Researcher: A tryptophan sits in a helix at the binding site of our target, the endoribonuclease YbeY from Mycobacteriales. The binder is a 63-residue helical miniprotein.

Target sequence: MSIEFINESGYDGVNEEMLIDVCSYALGCLDVNPDAECTITAVDLDTIADLHVRWMDLEGPTDVMSFPMDELTPGASAGRPDAVEAGPAMLGDIVLCPEFAQRQATAAGHSLGHELALLTVHGCLHLLGYDHTTAAEEKEMFGLQNELLADWYEDLAARGVSYQPKPSGPKAFPDAAERAELDKEVPGGGI

Starting binder: QKDFFAYFSIEERILLRRLKYYMKKYGKYDEEKQKELFEEALELAEEGEPPREILKIIKEVLQ

Predicted complex (target, then binder):
């Protein structure tokens, strides 16, 4: 995987190496071509709110936005930008707002690192065509998200890597209903 | 040599990546035409056209 991280947020608490690692891990587990490319950009509240209005016609900041290169079907490899037919394929962009994510992490009782890792996995699934507009889609996406994140923590422990996000509190791996309830406590909502 | 996109805002970078992808996928490769379409897309964005409408317009031209 070729994952670029750009911090334009002014927020110093973002661990670039960790976000690249979790993104690469999640995409690899989903059988994405190892030559695939992805960009993760951290931005401030005003910037993500502008993107939210301009691209989604929704007002207010949010925690993460994903910009796939094309429309994809979950689980399918055919027709994806990462198909073997061409050189390195750009999957799209993940845009994070660390300040908004910090508010969510504080409300949920876990670290910013855990929140950003969770949001990055969520963004990866969106790049691959997963969505949560129906109850069935919601269950599939959040179930897979939590499985990938939990597996990633096991991989970190096995590798003995020094960065350790701290999942604490009873809802570190929320289902969709738990996440929606949490997001009501944070202005602008969530994913 | 240098990343051309380093001079653009994040919205402009996201928009131009999608246009480049569509040009590769649907369009006949022509550097002069590509530059013209990039410039038109950036003008529309500066005028306030929603990025999804800009992408739709350019995608239709390329098909």
């Amino acid at each position: 995987m070729s994952i670029e991280f750009i911090n334009e947020s002014g927020y110093d608490g973002v661990n670039e190496e960790m976000l690249i690692d979790v993104c690469s891990y999640a995409l690899g587990c989903l059988d994405v071509n190892p030559d695939a490319e992805c960009t993760i950009t951290a931005v401030d509240l005003d910037t993500i709110a502008d993107l939210h209005v301009r691209w989604m016609d929704l007002e207010g900041p949010t925690d993460v936005m994903s910009f796939p290169m094309d429309e994809l079907t979950p689980g399918a490899s055919a027709g994806r930008p990462d198909a073997v037919e061409a050189g390195p394929a750009m999957l799209g962009d993940i845009v994070l707002c660390p300040e908004f994510a910090q508010r969510q992490a504080t409300a949920a009782g876990h670290s910013l690192g855990h929140e950003l890792a969770l949001l990055t996995v969520h963004g990866c699934l969106h790049l691959l065509g997963y969505d949560h507009t129906t109850a069935a889609e919601e269950k599939e996406m959040f179930g897979l998200q939590n499985e990938l994140l939990a597996d990633w923590y096991e991989d970190l422990a096995a590798r003995g890597v020094s960065y350790q996000p701290k999942p604490s509190g009873p809802k570190a791996f929320p289902d969709a209903a738990e996440r929606a309830e949490l997001d009501k406590e944070v202005p602008g909502g969530g994913i | 040599q240098k990343d051309f996109f380093a001079y653009f805002s994040i919205e402009e970078r996201i928009l131009l990546r999608r246009l480049k992808y569509y040009m590769k996928k649907y369009g006949k490769y022509d550097e002069e035409k590509q530059k013209e379409l990039f410039e038109e897309a950036l003008e529309l964005a500066e005028e306030g056209e929603p990025p999804r409408e800009i992408l739709k317009i350019i995608k239709e031209v390329l098909q």

How do they meet?

Modeller: The structures and binding effects here are all computed rather than measured. The binder's first helix lies across the target's strands and beside that tryptophan, Trp55, which its third helix also touches. Each mutant is built on the best design so far and compared with it.

Researcher: What does K24L/A45E do?

Modeller: It is predicted to boost binding, and both changes carry forward. In the first helix, Lys24 has no steady partner, whereas leucine rests against the target's Pro88. In the second, Ala45 only grazes the target's Arg54, while glutamate forms a salt bridge with it. Either gain could be responsible.

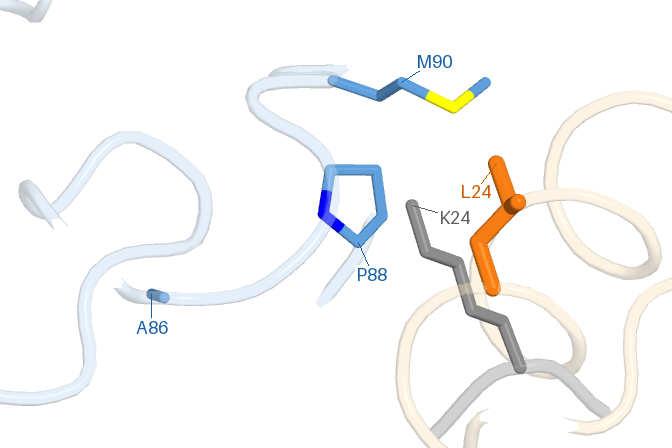
K24L is shown near the target's Pro88 and Met90, with the old side chain gray, the new one orange and target residues blue. These views use one predicted model apiece and draw its polar contacts as dashes; the discussion ignores those that don't recur across predictions.

Researcher: And I14N/K20I/E45I?

Modeller: This mutant is expected to hurt badly, and no reliable bound arrangement emerges. Beforehand, Ile14 lies against the target's Trp55, Phe67 and Asp93, Glu45 has its salt bridge, and Lys20 has no lasting contact. Polar asparagine probably suits the aromatic patch poorly, though its effect isn't isolated.

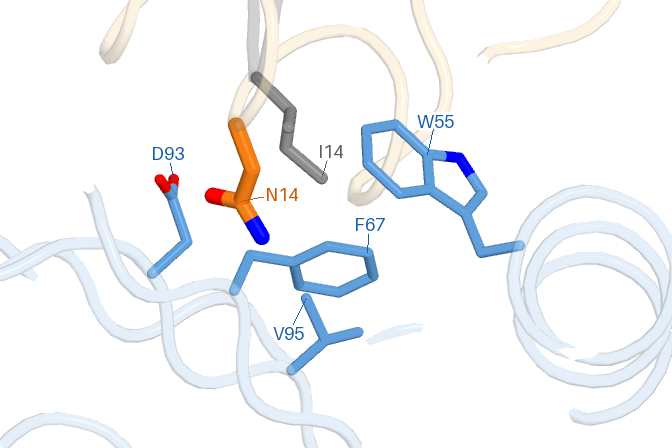
I14N is overlaid on the earlier design's pose, beside the target's Trp55 and Phe67.

Researcher: What about I14Q/E45W?

Modeller: It is predicted to impair binding severely, again leaving the binder's placement uncertain. Both this mutant and the previous one put an amide at binder position 14 and remove Glu45's charge, so either could be the cause.

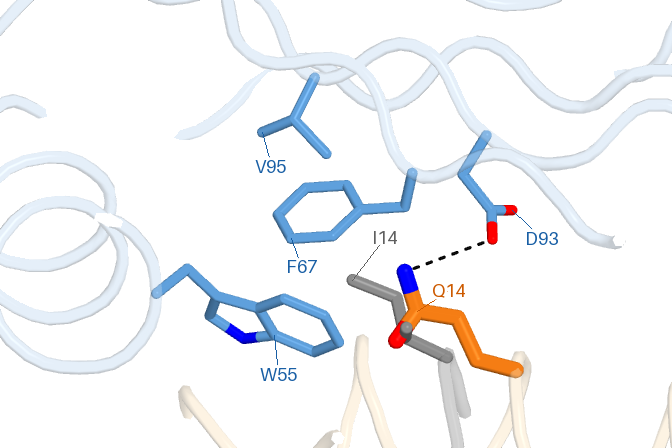
I14Q appears with the target's Trp55, Phe67, Asp93 and Val95.

Researcher: How does I10V/Y22L fare?

Modeller: The pair is expected to help and joins the best design so far. In the first helix, Ile10 touches the target's Thr41, Leu51 and Val95; the smaller valine touches Thr41 and Val43. Leu22 gives up the tyrosine's hydrogen bond to the backbone of the target's Met69. These contacts don't explain the gain.

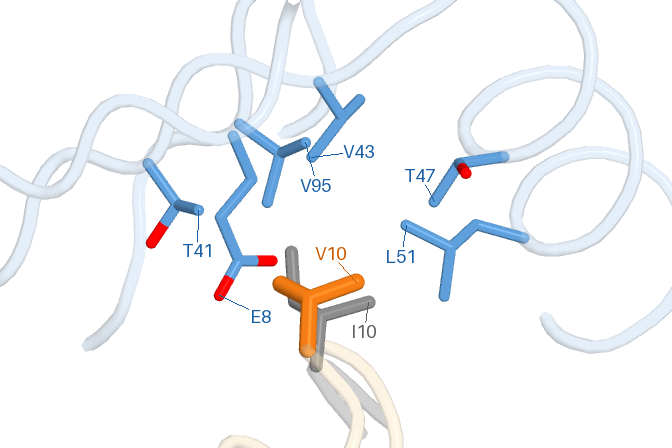
I10V is shown among the target's Thr41, Val43, Leu51 and Val95.

Researcher: What happens with L24F/K25E/L55F?

Modeller: Together they are predicted to diminish binding sharply. Binder position 24 loses the target's Pro88, and position 25 loses its salt bridge to the target's Asp70, which glutamate may repel. In the third helix, Phe55 touches the target's Trp55 as leucine does. The binder also shifts, breaking its Arg18 bridge to the target's Asp93.

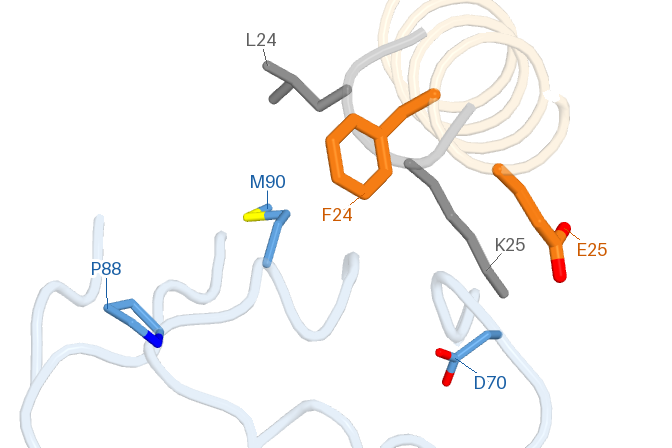
L24F and K25E are drawn with the target's Asp70, Pro88 and Met90.

Researcher: And I14L/L19I/E32K?

Modeller: This set is predicted to improve binding, so all three changes stay. Leu14 keeps isoleucine's target partners, Trp55, Phe67 and Asp93, while the binder's Leu15 and Arg18 now also reach Trp55. Binder positions 19 and 32 have no steady contact before or after. Leucine's different branching may let the helix settle against the tryptophan, but the credit can't be separated.

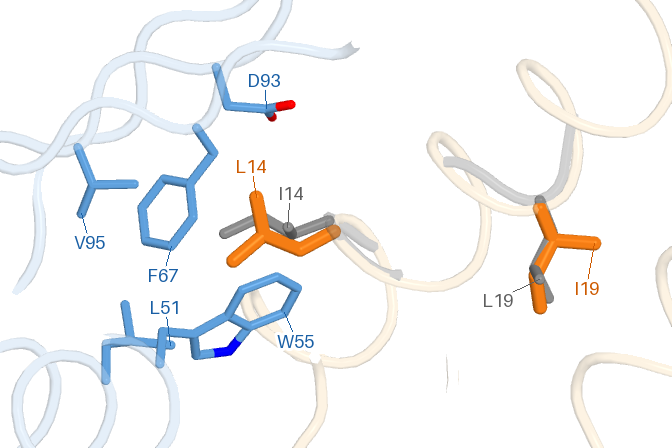
I14L and L19I appear with the target's Trp55, Phe67 and Asp93.

Researcher: What does E11R/L55K do?

Modeller: It is expected to hurt greatly. The binder's Glu11, in the first helix, forms a salt bridge with the target's Arg54 and a hydrogen bond with Trp55. Arginine loses both and brings positive charges together. Lysine at binder position 55 leaves the tryptophan to hydrogen-bond with the target's Met69 backbone. Repulsion and lost packing probably both contribute.

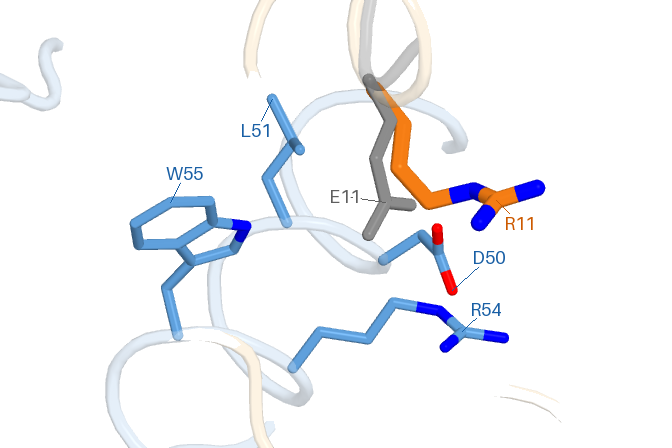
E11R is shown beside the target's Leu51, Arg54 and Trp55.

Researcher: What about L14Y/P50D?

Modeller: That mutant is predicted to impair binding markedly. Tyr14 keeps leucine's partners and adds the target's Met69 and a hydrogen bond to the Pro68 backbone. However, the binder's Arg18 loses its contact with the target's Trp55 and its bond to the Phe67 backbone, suggesting that the ring displaces it. Binder position 50, in a loop, only brushes the target's Arg54 either way, though losing proline could loosen that loop.

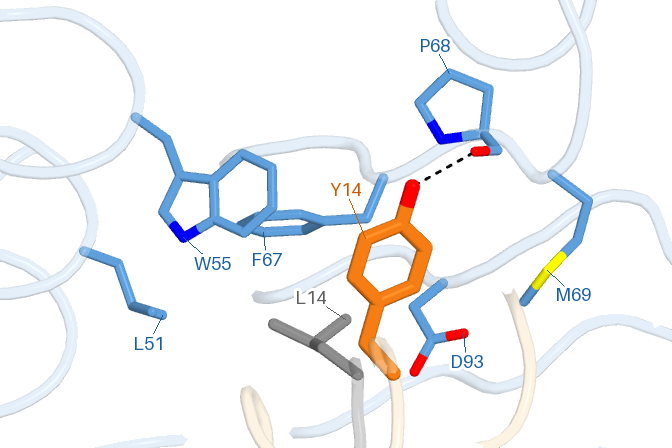
L14Y is drawn with the target's Trp55, Phe67, Pro68 and Met69.

Researcher: How does E11Q/L55M fare?

Modeller: Predicted binding is essentially unchanged, and neither change is kept. Gln11 loses the salt bridge but still lies against the target's Leu51 and Arg54 and hydrogen-bonds to Trp55. The binder's Met55 loses leucine's contact with that tryptophan. Neither lost interaction appears essential.

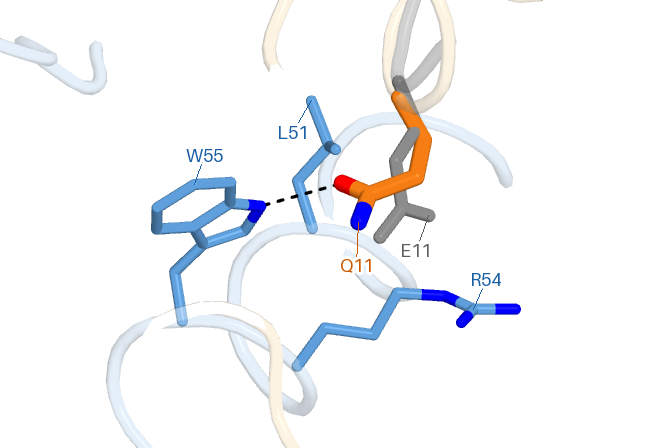
E11Q appears beside the target's Leu51, Arg54 and Trp55.

Researcher: And V10F/R17Y?

Modeller: These changes are predicted to diminish binding drastically, with no dependable model of the complex. Val10 normally sits against the target's Thr41 and Val43, where phenylalanine may be too large. The binder's Arg17 touches the target's Thr39 and forms a salt bridge with Asp93, which neutral tyrosine cannot replace.

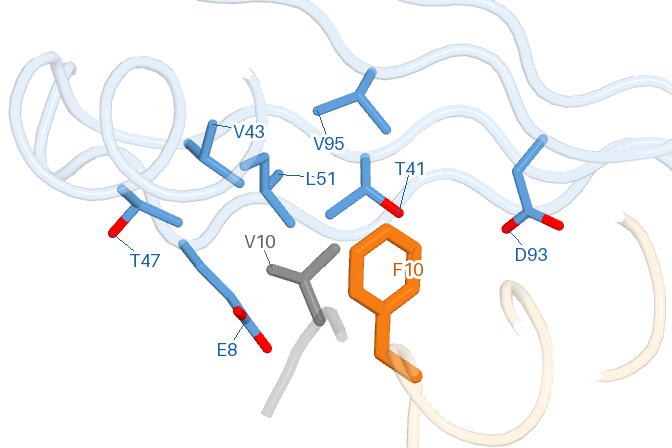
V10F is shown among the target's Thr41, Val43, Leu51 and Val95.

Researcher: What happens with V10N/K25L?

Modeller: The combination is expected to hurt severely, and its bound position is unresolved. It puts a polar group where Val10 makes nonpolar contacts and removes the charge that pairs Lys25 with the target's Asp70. Either loss might account for the result.

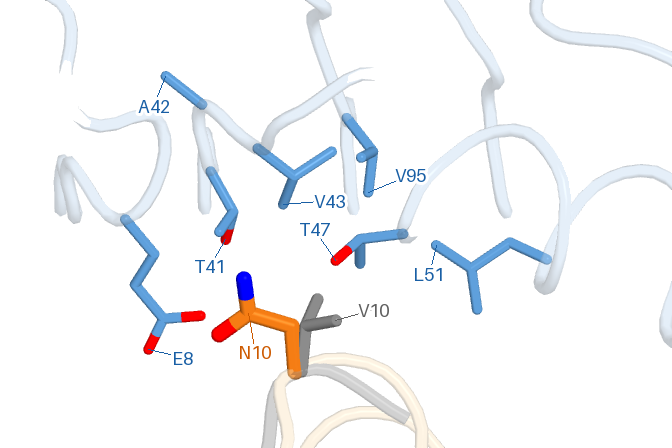
V10N is overlaid on the earlier design's pose, near the target's Thr41 and Val43.

Researcher: What does V10H/L14Y do?

Modeller: It is predicted to impair binding greatly. His10 trades valine's partners for the target's Phe67 and Val95 and a hydrogen bond to Asp93. Tyr14 again reaches the target's Pro68 backbone, while the binder's Leu15 and Arg18 come away from the tryptophan. The larger side chains seem to gain contacts at their neighbours' expense.

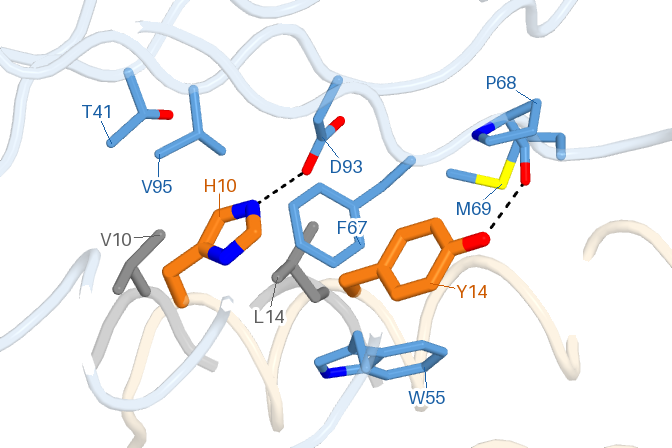
V10H and L14Y are drawn with the target's Trp55, Phe67, Pro68 and Asp93.

Researcher: What about E11D/E60K?

Modeller: This is expected to make little difference, so the best design so far stands. The shorter Asp11 keeps the hydrogen bond to the target's Trp55 but loses Leu51 and Arg54, again suggesting that this salt bridge is dispensable. Position 60, in the binder's third helix, has no steady partner with either charge.

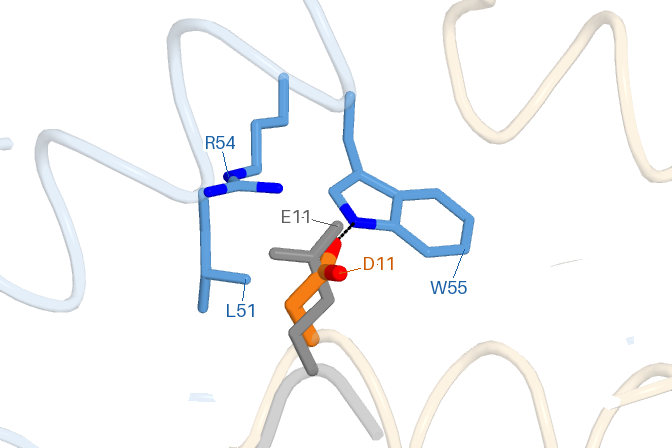
E11D appears with the target's Leu51, Arg54 and Trp55.

Researcher: And E11D/Y21I?

Modeller: That pair is predicted to diminish binding steeply. The binder's Tyr21 spreads across the target's loop residues Met69, Asp70, Pro88 and Met90, hydrogen-bonding to Asp70; isoleucine retains only Met69. Asp11 is tolerated in the previous mutant and here keeps both the salt bridge and the hydrogen bond, so losing tyrosine is the likelier cause.

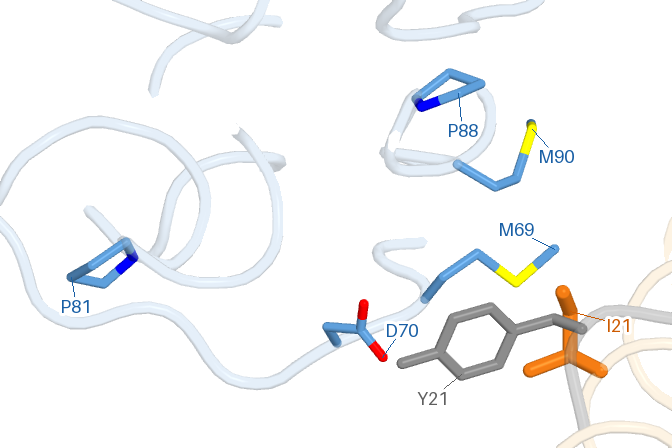
Y21I is shown with the target's Met69, Asp70, Pro88 and Met90.

Researcher: How does E11R/L14F fare?

Modeller: It is expected to hurt a great deal. Arg11 again replaces a salt bridge with a like charge beside the target's Arg54. Phe14 keeps leucine's partners and adds the target's Val95, but the binder's Val10 and Leu15 lose their packing. Both repulsion and crowding are plausible.

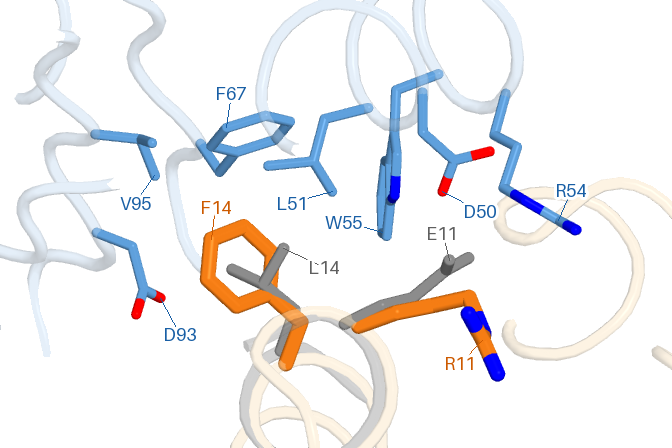
E11R and L14F are drawn with the target's Arg54, Trp55, Phe67 and Val95.

Researcher: Which design is best overall?

Modeller: The one carrying I10V/I14L/L19I/Y22L/K24L/E32K/A45E, which together are predicted to improve binding greatly over the start.

Final binder: QKDFFAYFSVEERLLLRRIKYLMLKYGKYDEKKQKELFEEALELEEEGEPPREILKIIKEVLQ

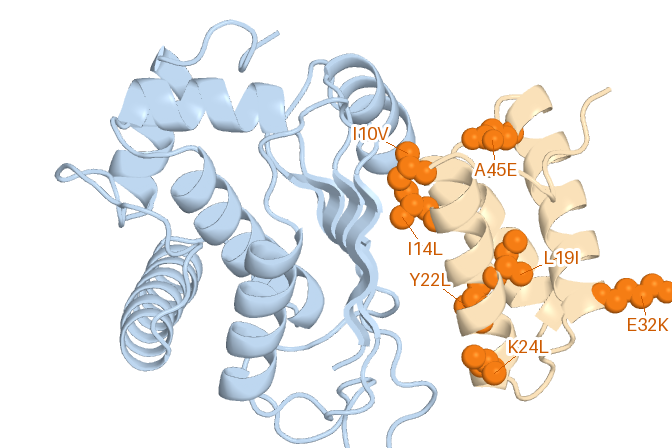
The final complex shows the target in pale blue and the binder in pale orange, with side chains that differ from the start as orange spheres.

Researcher: What does this target want from a binder?

Modeller: The predictions favor a helix with modestly sized aliphatic side chains: Val10 against the target's Thr41 and Val43, and Leu14 against its Trp55 and Phe67. The binder's Leu15, Arg18, Pro51 and Leu55 also surround that tryptophan. Toward the target's loops, they favor Tyr21, which offers both a broad ring and a hydrogen bond, with Leu24 alongside.

They also favor positive binder residues facing the target's acids: Arg13 with Glu8, Arg17 and Arg18 with Asp93, and Lys25 with Asp70. Binder position 11 accepts glutamate, aspartate or glutamine, each hydrogen-bonding to the tryptophan.

They disfavor arginine at binder position 11, polar or aromatic replacements at 10 and 14, and losing Arg17, Tyr21 or Lys25. Because every mutant combines changes, these preferences for single positions remain inferences.